The target is a helix-turn-helix transcriptional regulator from Bacillus aquiflavi, possibly just one domain of it: MRAWMKKIRINKSLTQEDIAEQCKISRSYYTHIENGTKTPTVPVAKRIANFFDCEWTIFFENERSLEGRNKKNTQKVV

The starting binder is an antibody Fv with heavy and light variable domains: VH: EVQLVESGGGLVQPGGSLRLSCAASGFTIYSNLIHWVRQAPGKGLEWVAVIIPKRGFTAYADSVKGRFTISADTSKNTAYLQMNSLRAEDTAVYYCARYDPKGPPGLDYWGQGTLVTVSS VL: DIQMTQSPSSLSASVGDRVTITCRASQDIENELAWYQQKPGKAPKLLIYSASSLQSGVPSRFSGSGSGTDFTLTISSLQPEDFATYYCQQLYPFPFTFGQGTKVEIK

The site spans target Thr39 to Arg47 and Glu55 to Asn62, both part helix and part loop. It mixes nonpolar side chains (Val42, Pro43, Trp56, Phe60) with positive ones (Lys46, Arg47) and negative ones (Glu55, Glu61). Binder residues are marked heavy or light and numbered sequentially along each chain, and unmarked residues are the target's. Every structure and every effect on binding here comes from computation, not experiment. Each mutant is made from, and compared with, the working design, the best so far.

Heavy Arg55, in CDR-H2, forms a salt bridge with Glu55, hydrogen-bonds to Thr57 and packs against Thr57, Ile58 and Glu61. Light Tyr92, in CDR-L3, rests on Thr41 and Pro43 and shares a backbone hydrogen bond with Val42. What happens on changing heavy Arg55 to Phe and light Tyr92 to Phe?

Result: The mutant is expected to be a weaker binder and is dropped. Its placement is too uncertain to read contacts from. Phe cannot form arginine's salt bridge, a plausible cost, but either edit could be responsible.

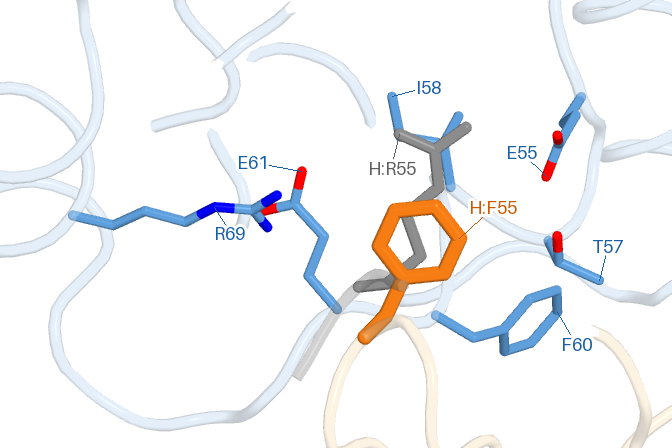
Heavy Arg55 to Phe near Glu55, Thr57 and Glu61, with the old side chain gray, the new one orange and target residues blue. Each close-up shows one of several predicted models, with close polar atoms joined by dashes; the text follows the consensus of the predictions, so the two can differ.

What about heavy Arg55 to Tyr alone, putting a ring with a hydroxyl beside Glu55 and Thr57?

Result: It scores far below the working design, again with no reliable placement. A hydroxyl can hydrogen-bond, but it probably cannot stand in for a positive charge next to Glu55.

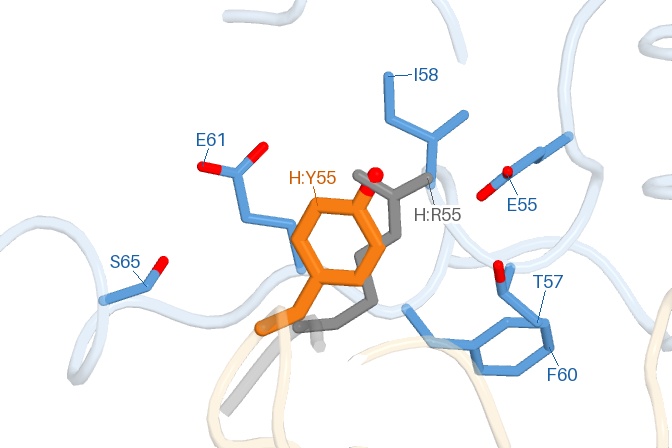
Heavy Arg55 to Tyr near Glu55, Thr57 and Glu61.

Heavy Tyr30, in CDR-H1, has no consistent contact with the target. How does Tyr30 to Asn fare?

Result: The two designs score about level, and Tyr stays. Asn makes no lasting contact either, so this side chain seems to lie outside the interface.

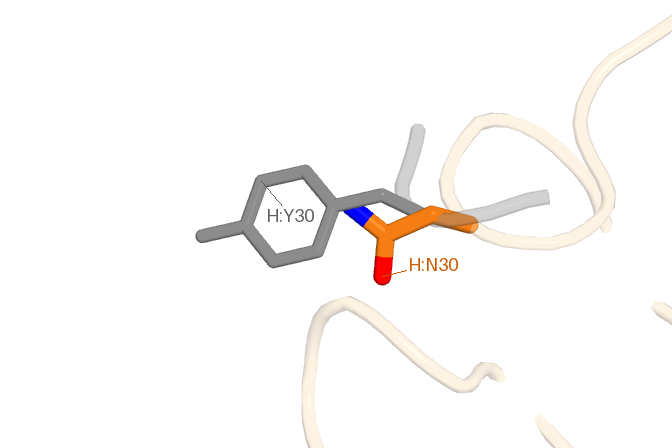
Heavy Tyr30 to Asn, with no target residue near enough to draw.

Light Glu30, in CDR-L1, lies against Pro43 and forms a salt bridge with Arg47. What does Glu30 to Lys do?

Result: The edit is expected to hurt and is not kept. The model cannot place this mutant with confidence, but Lys would face Arg47 with a like charge, presumably turning attraction into repulsion.

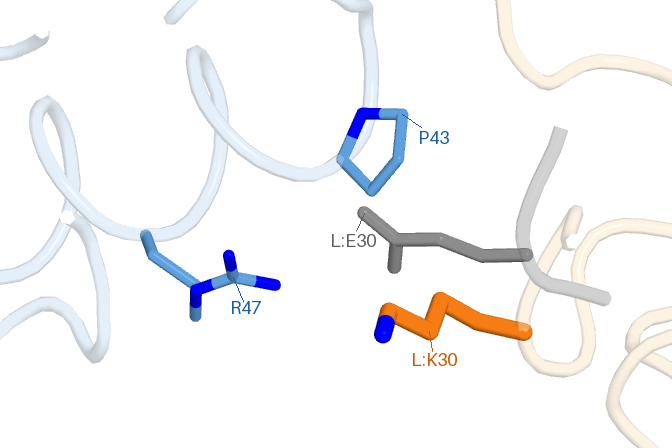
Light Glu30 to Lys beside Pro43 and Arg47.

Heavy Pro105, in CDR-H3, only grazes Lys46. What follows from Pro105 to Ser?

Result: This mutant is expected to be a stronger binder and becomes the working design. Ser also just brushes Lys46, so the contacts do not explain the gain. Removing proline's ring may let the loop settle more comfortably.

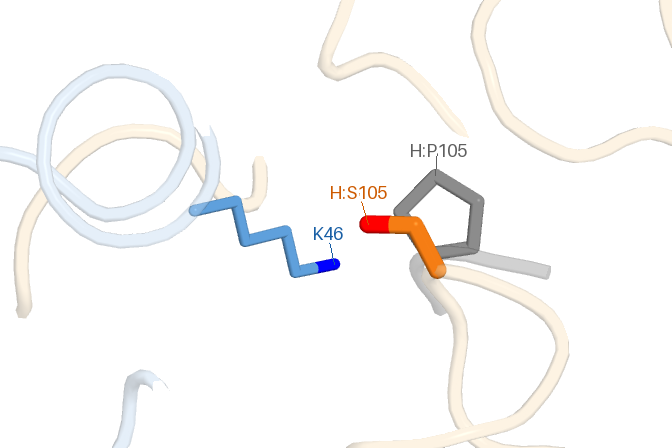
Heavy Pro105 to Ser beside Lys46.

Light Glu32, in CDR-L1, packs against Pro43, and light Leu91, in CDR-L3, is at the edge of Val42. What is the effect of Glu32 to Gln with Leu91 to Phe?

Result: Predicted binding is essentially unchanged, and neither edit is kept. Gln still meets Pro43, while Phe only skims Val42 and Pro43. The binder shifts and heavy Ser105 gains a hydrogen bond to Lys46. The edits may each matter little, or they may cancel.

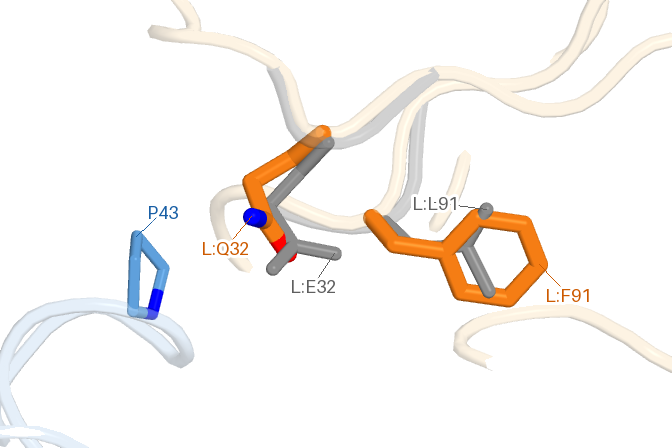
Light Glu32 to Gln and Leu91 to Phe near Pro43, with the old binder overlaid on the new pose.

Light Tyr92 holds Thr41, Val42 and Pro43, while its neighbor light Pro93 scarcely reaches Thr41. How do Tyr92 to Met and Pro93 to Trp fare together?

Result: The mutant scores above the working design and replaces it. Met keeps the packing and the backbone bond, and Trp spreads across Thr39, Pro40, Thr41 and Phe60. Elsewhere, heavy Pro101 packs against Thr57, and Lys46 gains a hydrogen bond from heavy Ser105 and a salt bridge from light Glu32. The broad indole ring is the likelier source of the gain, though this pair alone cannot show it.

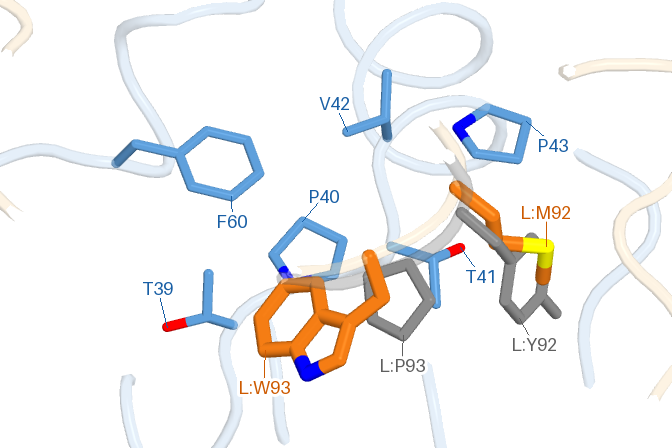
Light Tyr92 to Met and Pro93 to Trp near Thr39 through Pro43 and Phe60.

Light Met92 now sits on Thr41 and Pro43, its backbone bonded to Val42. What happens with Met92 to Tyr, which restores the original residue?

Result: The edit is expected to help and is carried forward. The partners are the same, so the flat, rigid ring may simply fit Pro43 better than a flexible chain. This also isolates light Trp93: it is now the sole difference from the design that preceded the pair, and so earns the credit.

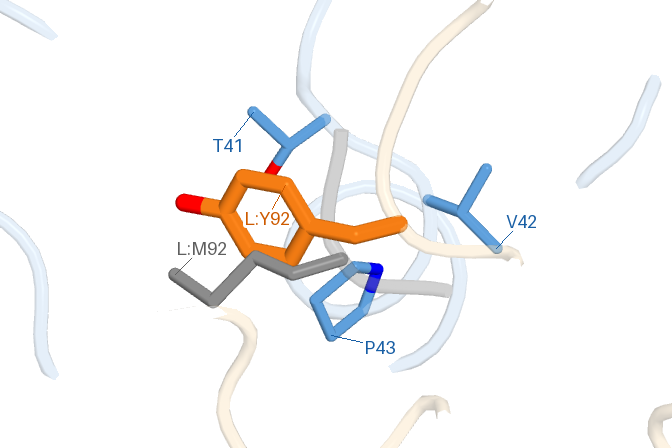
Light Met92 to Tyr beside Thr41, Val42 and Pro43.

Heavy Arg55 still engages Glu55, Thr57 and Ile58, while light Phe94, in CDR-L3, now has only slight contact with Phe60. What comes of heavy Arg55 to Tyr with light Phe94 to Leu?

Result: A much weaker binder is expected, and both edits are dropped. In a shifted pose, Tyr packs against Thr57, Ile58 and Glu61 and makes a backbone hydrogen bond to Ser65, while Leu has no steady partner. Heavy Lys54 pairs with Glu55, and heavy Pro101 loses its contact there. Tyr55 scored poorly alone in the starting design, so it may explain much of the loss, though Leu94 could contribute.

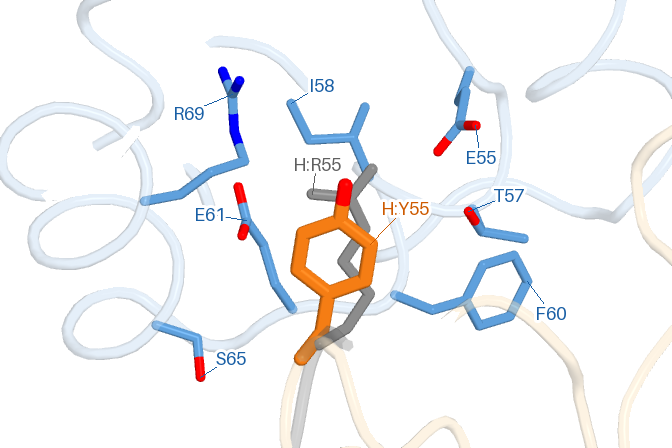
Heavy Arg55 to Tyr near Glu55, Thr57, Glu61 and Ser65, with the old binder overlaid on the new pose.

Heavy Ser105 hydrogen-bonds to Lys46, and light Tyr92 lies along Thr41, Val42 and Pro43. What do heavy Ser105 to Arg and light Tyr92 to Leu do?

Result: The pair is expected to hurt badly and is discarded. Leu retains tyrosine's contacts, but Arg brings a positive charge close to Lys46. Light Glu32 loses its salt bridge to that lysine, and heavy Pro101 leaves Glu55 and Thr57. Repulsion is a likely cause, although losing the Tyr ring may add to it.

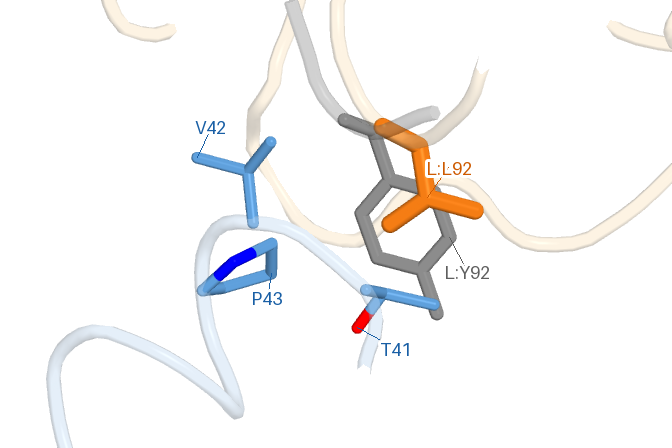
Light Tyr92 to Leu beside Thr41, Val42 and Pro43.

Heavy Phe57, in CDR-H2, packs against Phe60 and Glu61. How does Phe57 to Asp compare?

Result: It falls far below the working design. The binder shifts, and Asp touches Phe60, Glu61, Asn62 and Leu66 and forms a salt bridge with Arg69. Those additions apparently cannot repay the loss of an aromatic partner for Phe60 and the arrival of an acid beside Glu61.

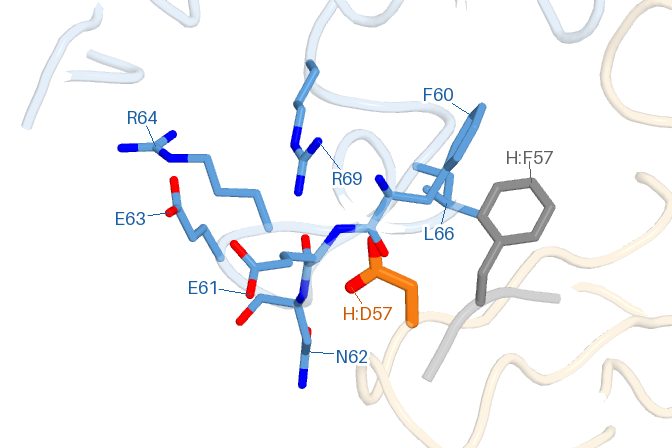
Heavy Phe57 to Asp near Phe60, Glu61, Asn62, Leu66 and Arg69.

Heavy Gly56, in the same loop, just reaches Asn62. What does Gly56 to Leu bring?

Result: No real change in binding is expected, and Gly stays. The new hydrogen bond to Asn62 uses the backbone, so the added side chain seems to find little to grip.

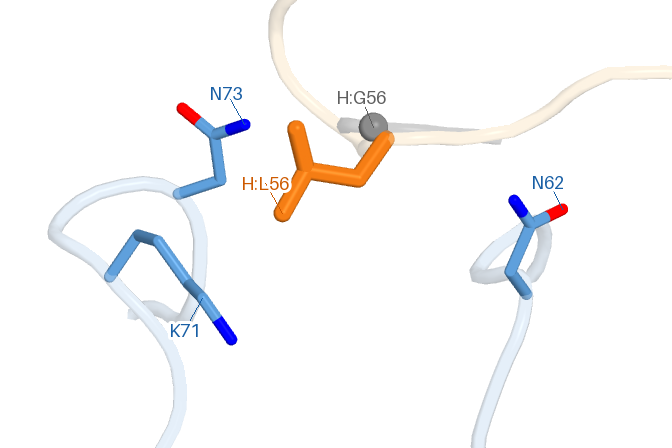
Heavy Gly56 to Leu near Asn62, Lys71 and Asn73.

Heavy Leu33, in CDR-H1, now makes only glancing contact with Trp56 and Thr57. What is the effect of Leu33 to Tyr?

Result: The mutant is expected to be a far weaker binder and is set aside. Tyr does pack against Trp56 and Thr57, and heavy Lys54 and Arg55 pick up Glu55 and Glu61, respectively. However, heavy Ile52 loses Thr57 and Phe60, and heavy Pro101 loses Glu55. The larger ring probably crowds its neighbors off the target.

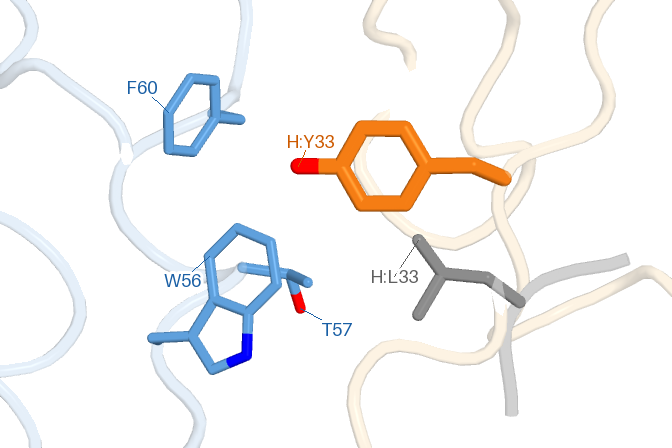
Heavy Leu33 to Tyr beside Trp56, Thr57 and Phe60.

Light Leu91 brushes Val42, and light Phe96, also in CDR-L3, packs against it. What happens with Leu91 to Tyr and Phe96 to Val?

Result: The mutant scores well below the working design, and neither edit survives. The binder adopts a different pose, where Tyr lies on Pro43 and makes a backbone hydrogen bond to Thr41, and Val has no stable contact. Val may be too short to cover Val42, but the extra bulk at light 91 could also be responsible.

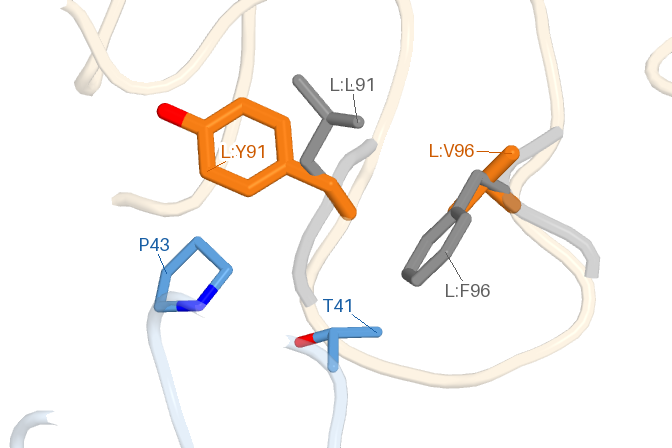
Light Leu91 to Tyr and Phe96 to Val near Thr41 and Pro43, with the old binder overlaid on the new pose.

Heavy Arg55 reaches along Thr57 and Ile58 and pairs with Glu55. How does Arg55 to Thr, a short polar residue, fare?

Result: It is expected to hurt, so Arg stays. The binder shifts, and Thr hydrogen-bonds to the backbone of Phe60 and packs against Glu61. Heavy Lys54 takes over the salt bridge to Glu55, while heavy Pro101 loses that residue. Like the aromatic replacements, Thr seems unable to match arginine's combination of reach and charge.

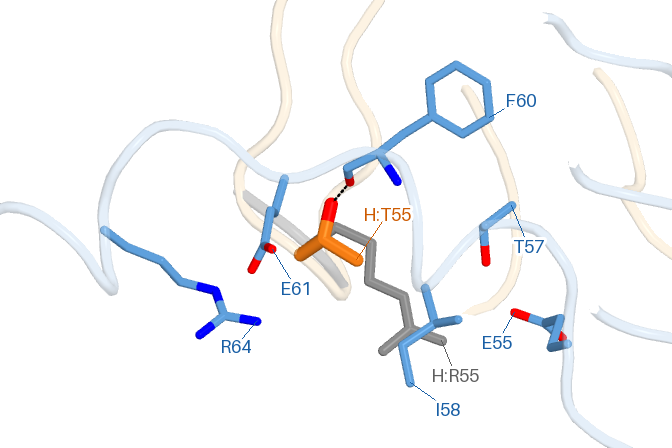
Heavy Arg55 to Thr near Glu55, Thr57, Phe60 and Glu61.

Light Phe94 sits at the fringe of Phe60. What does Phe94 to Glu do?

Result: A much weaker binder is predicted, and Phe is retained. Glu only grazes Lys76, heavy Pro101 loses Glu55, and heavy Lys54 pairs with it. Such small changes explain the large loss poorly. The ring may support the surrounding loops, which would also fit the outcome of the mutant carrying Leu here.

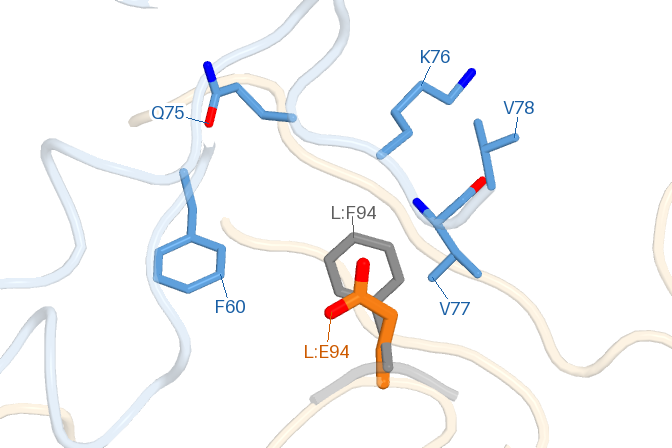
Light Phe94 to Glu near Phe60 and Lys76.

Heavy Tyr99, in CDR-H3, hydrogen-bonds to Lys46 and packs against Trp56. Light Glu32 rests on Pro43 and forms a salt bridge with Lys46. What follows from heavy Tyr99 to Ser with light Glu32 to Leu?

Result: The mutant scores below the working design and is not adopted. Ser makes no steady contact, and Leu keeps only Pro43. As the binder shifts, heavy Arg55 gains contacts with Phe60 and the Thr57 backbone, while heavy Pro101 leaves Thr57. Stripping partners from Lys46 and Trp56 probably accounts for the loss, though each edit's share is unknown.

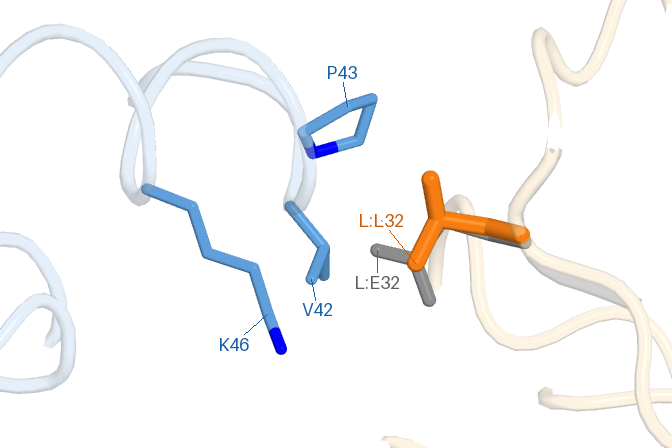
Light Glu32 to Leu near Val42, Pro43 and Lys46.

The best design overall carries heavy Pro105 to Ser and light Pro93 to Trp. It scores far above the starting design, and its interface is predicted with confidence: VH: EVQLVESGGGLVQPGGSLRLSCAASGFTIYSNLIHWVRQAPGKGLEWVAVIIPKRGFTAYADSVKGRFTISADTSKNTAYLQMNSLRAEDTAVYYCARYDPKGPSGLDYWGQGTLVTVSS VL: DIQMTQSPSSLSASVGDRVTITCRASQDIENELAWYQQKPGKAPKLLIYSASSLQSGVPSRFSGSGSGTDFTLTISSLQPEDFATYYCQQLYWFPFTFGQGTKVEIK

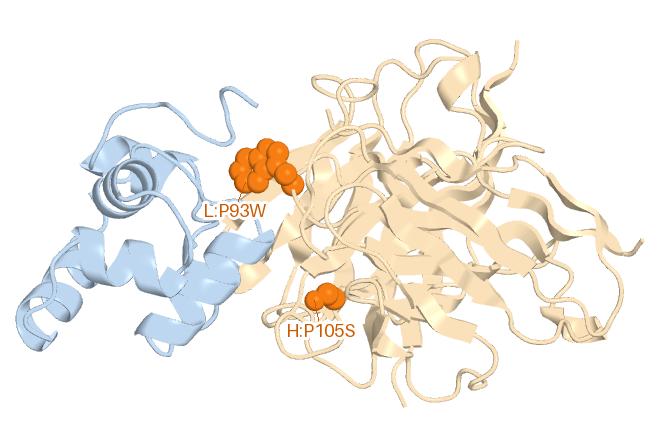
The final complex, with the target pale blue, the binder pale orange and the side chains that differ from the start as orange spheres.

For this target, the predictions favor aromatic cover over the stretch from Thr39 to Pro43: Trp at light 93, reaching across to Phe60, Tyr at light 92 and, less certainly, Phe at light 96. On the other stretch they favor Phe at heavy 57 against Phe60, with heavy Ile52, Tyr99 and Pro101 left in place around Trp56 and Thr57. They also favor matched charges: Arg at heavy 55 for Glu55, Glu at light 30 for Arg47, and small polar Ser at heavy 105 beside Lys46, which heavy Tyr99 and light Glu32 also engage.

The predictions argue against positive charges facing Lys46 or Arg47, acids in place of heavy Phe57 or light Phe94, uncharged replacements for heavy Arg55, and a bulky ring at heavy 33. The edits at heavy 30 and 56 make little difference. A new contact is no guarantee of better predicted binding, especially when it displaces the contacts around it.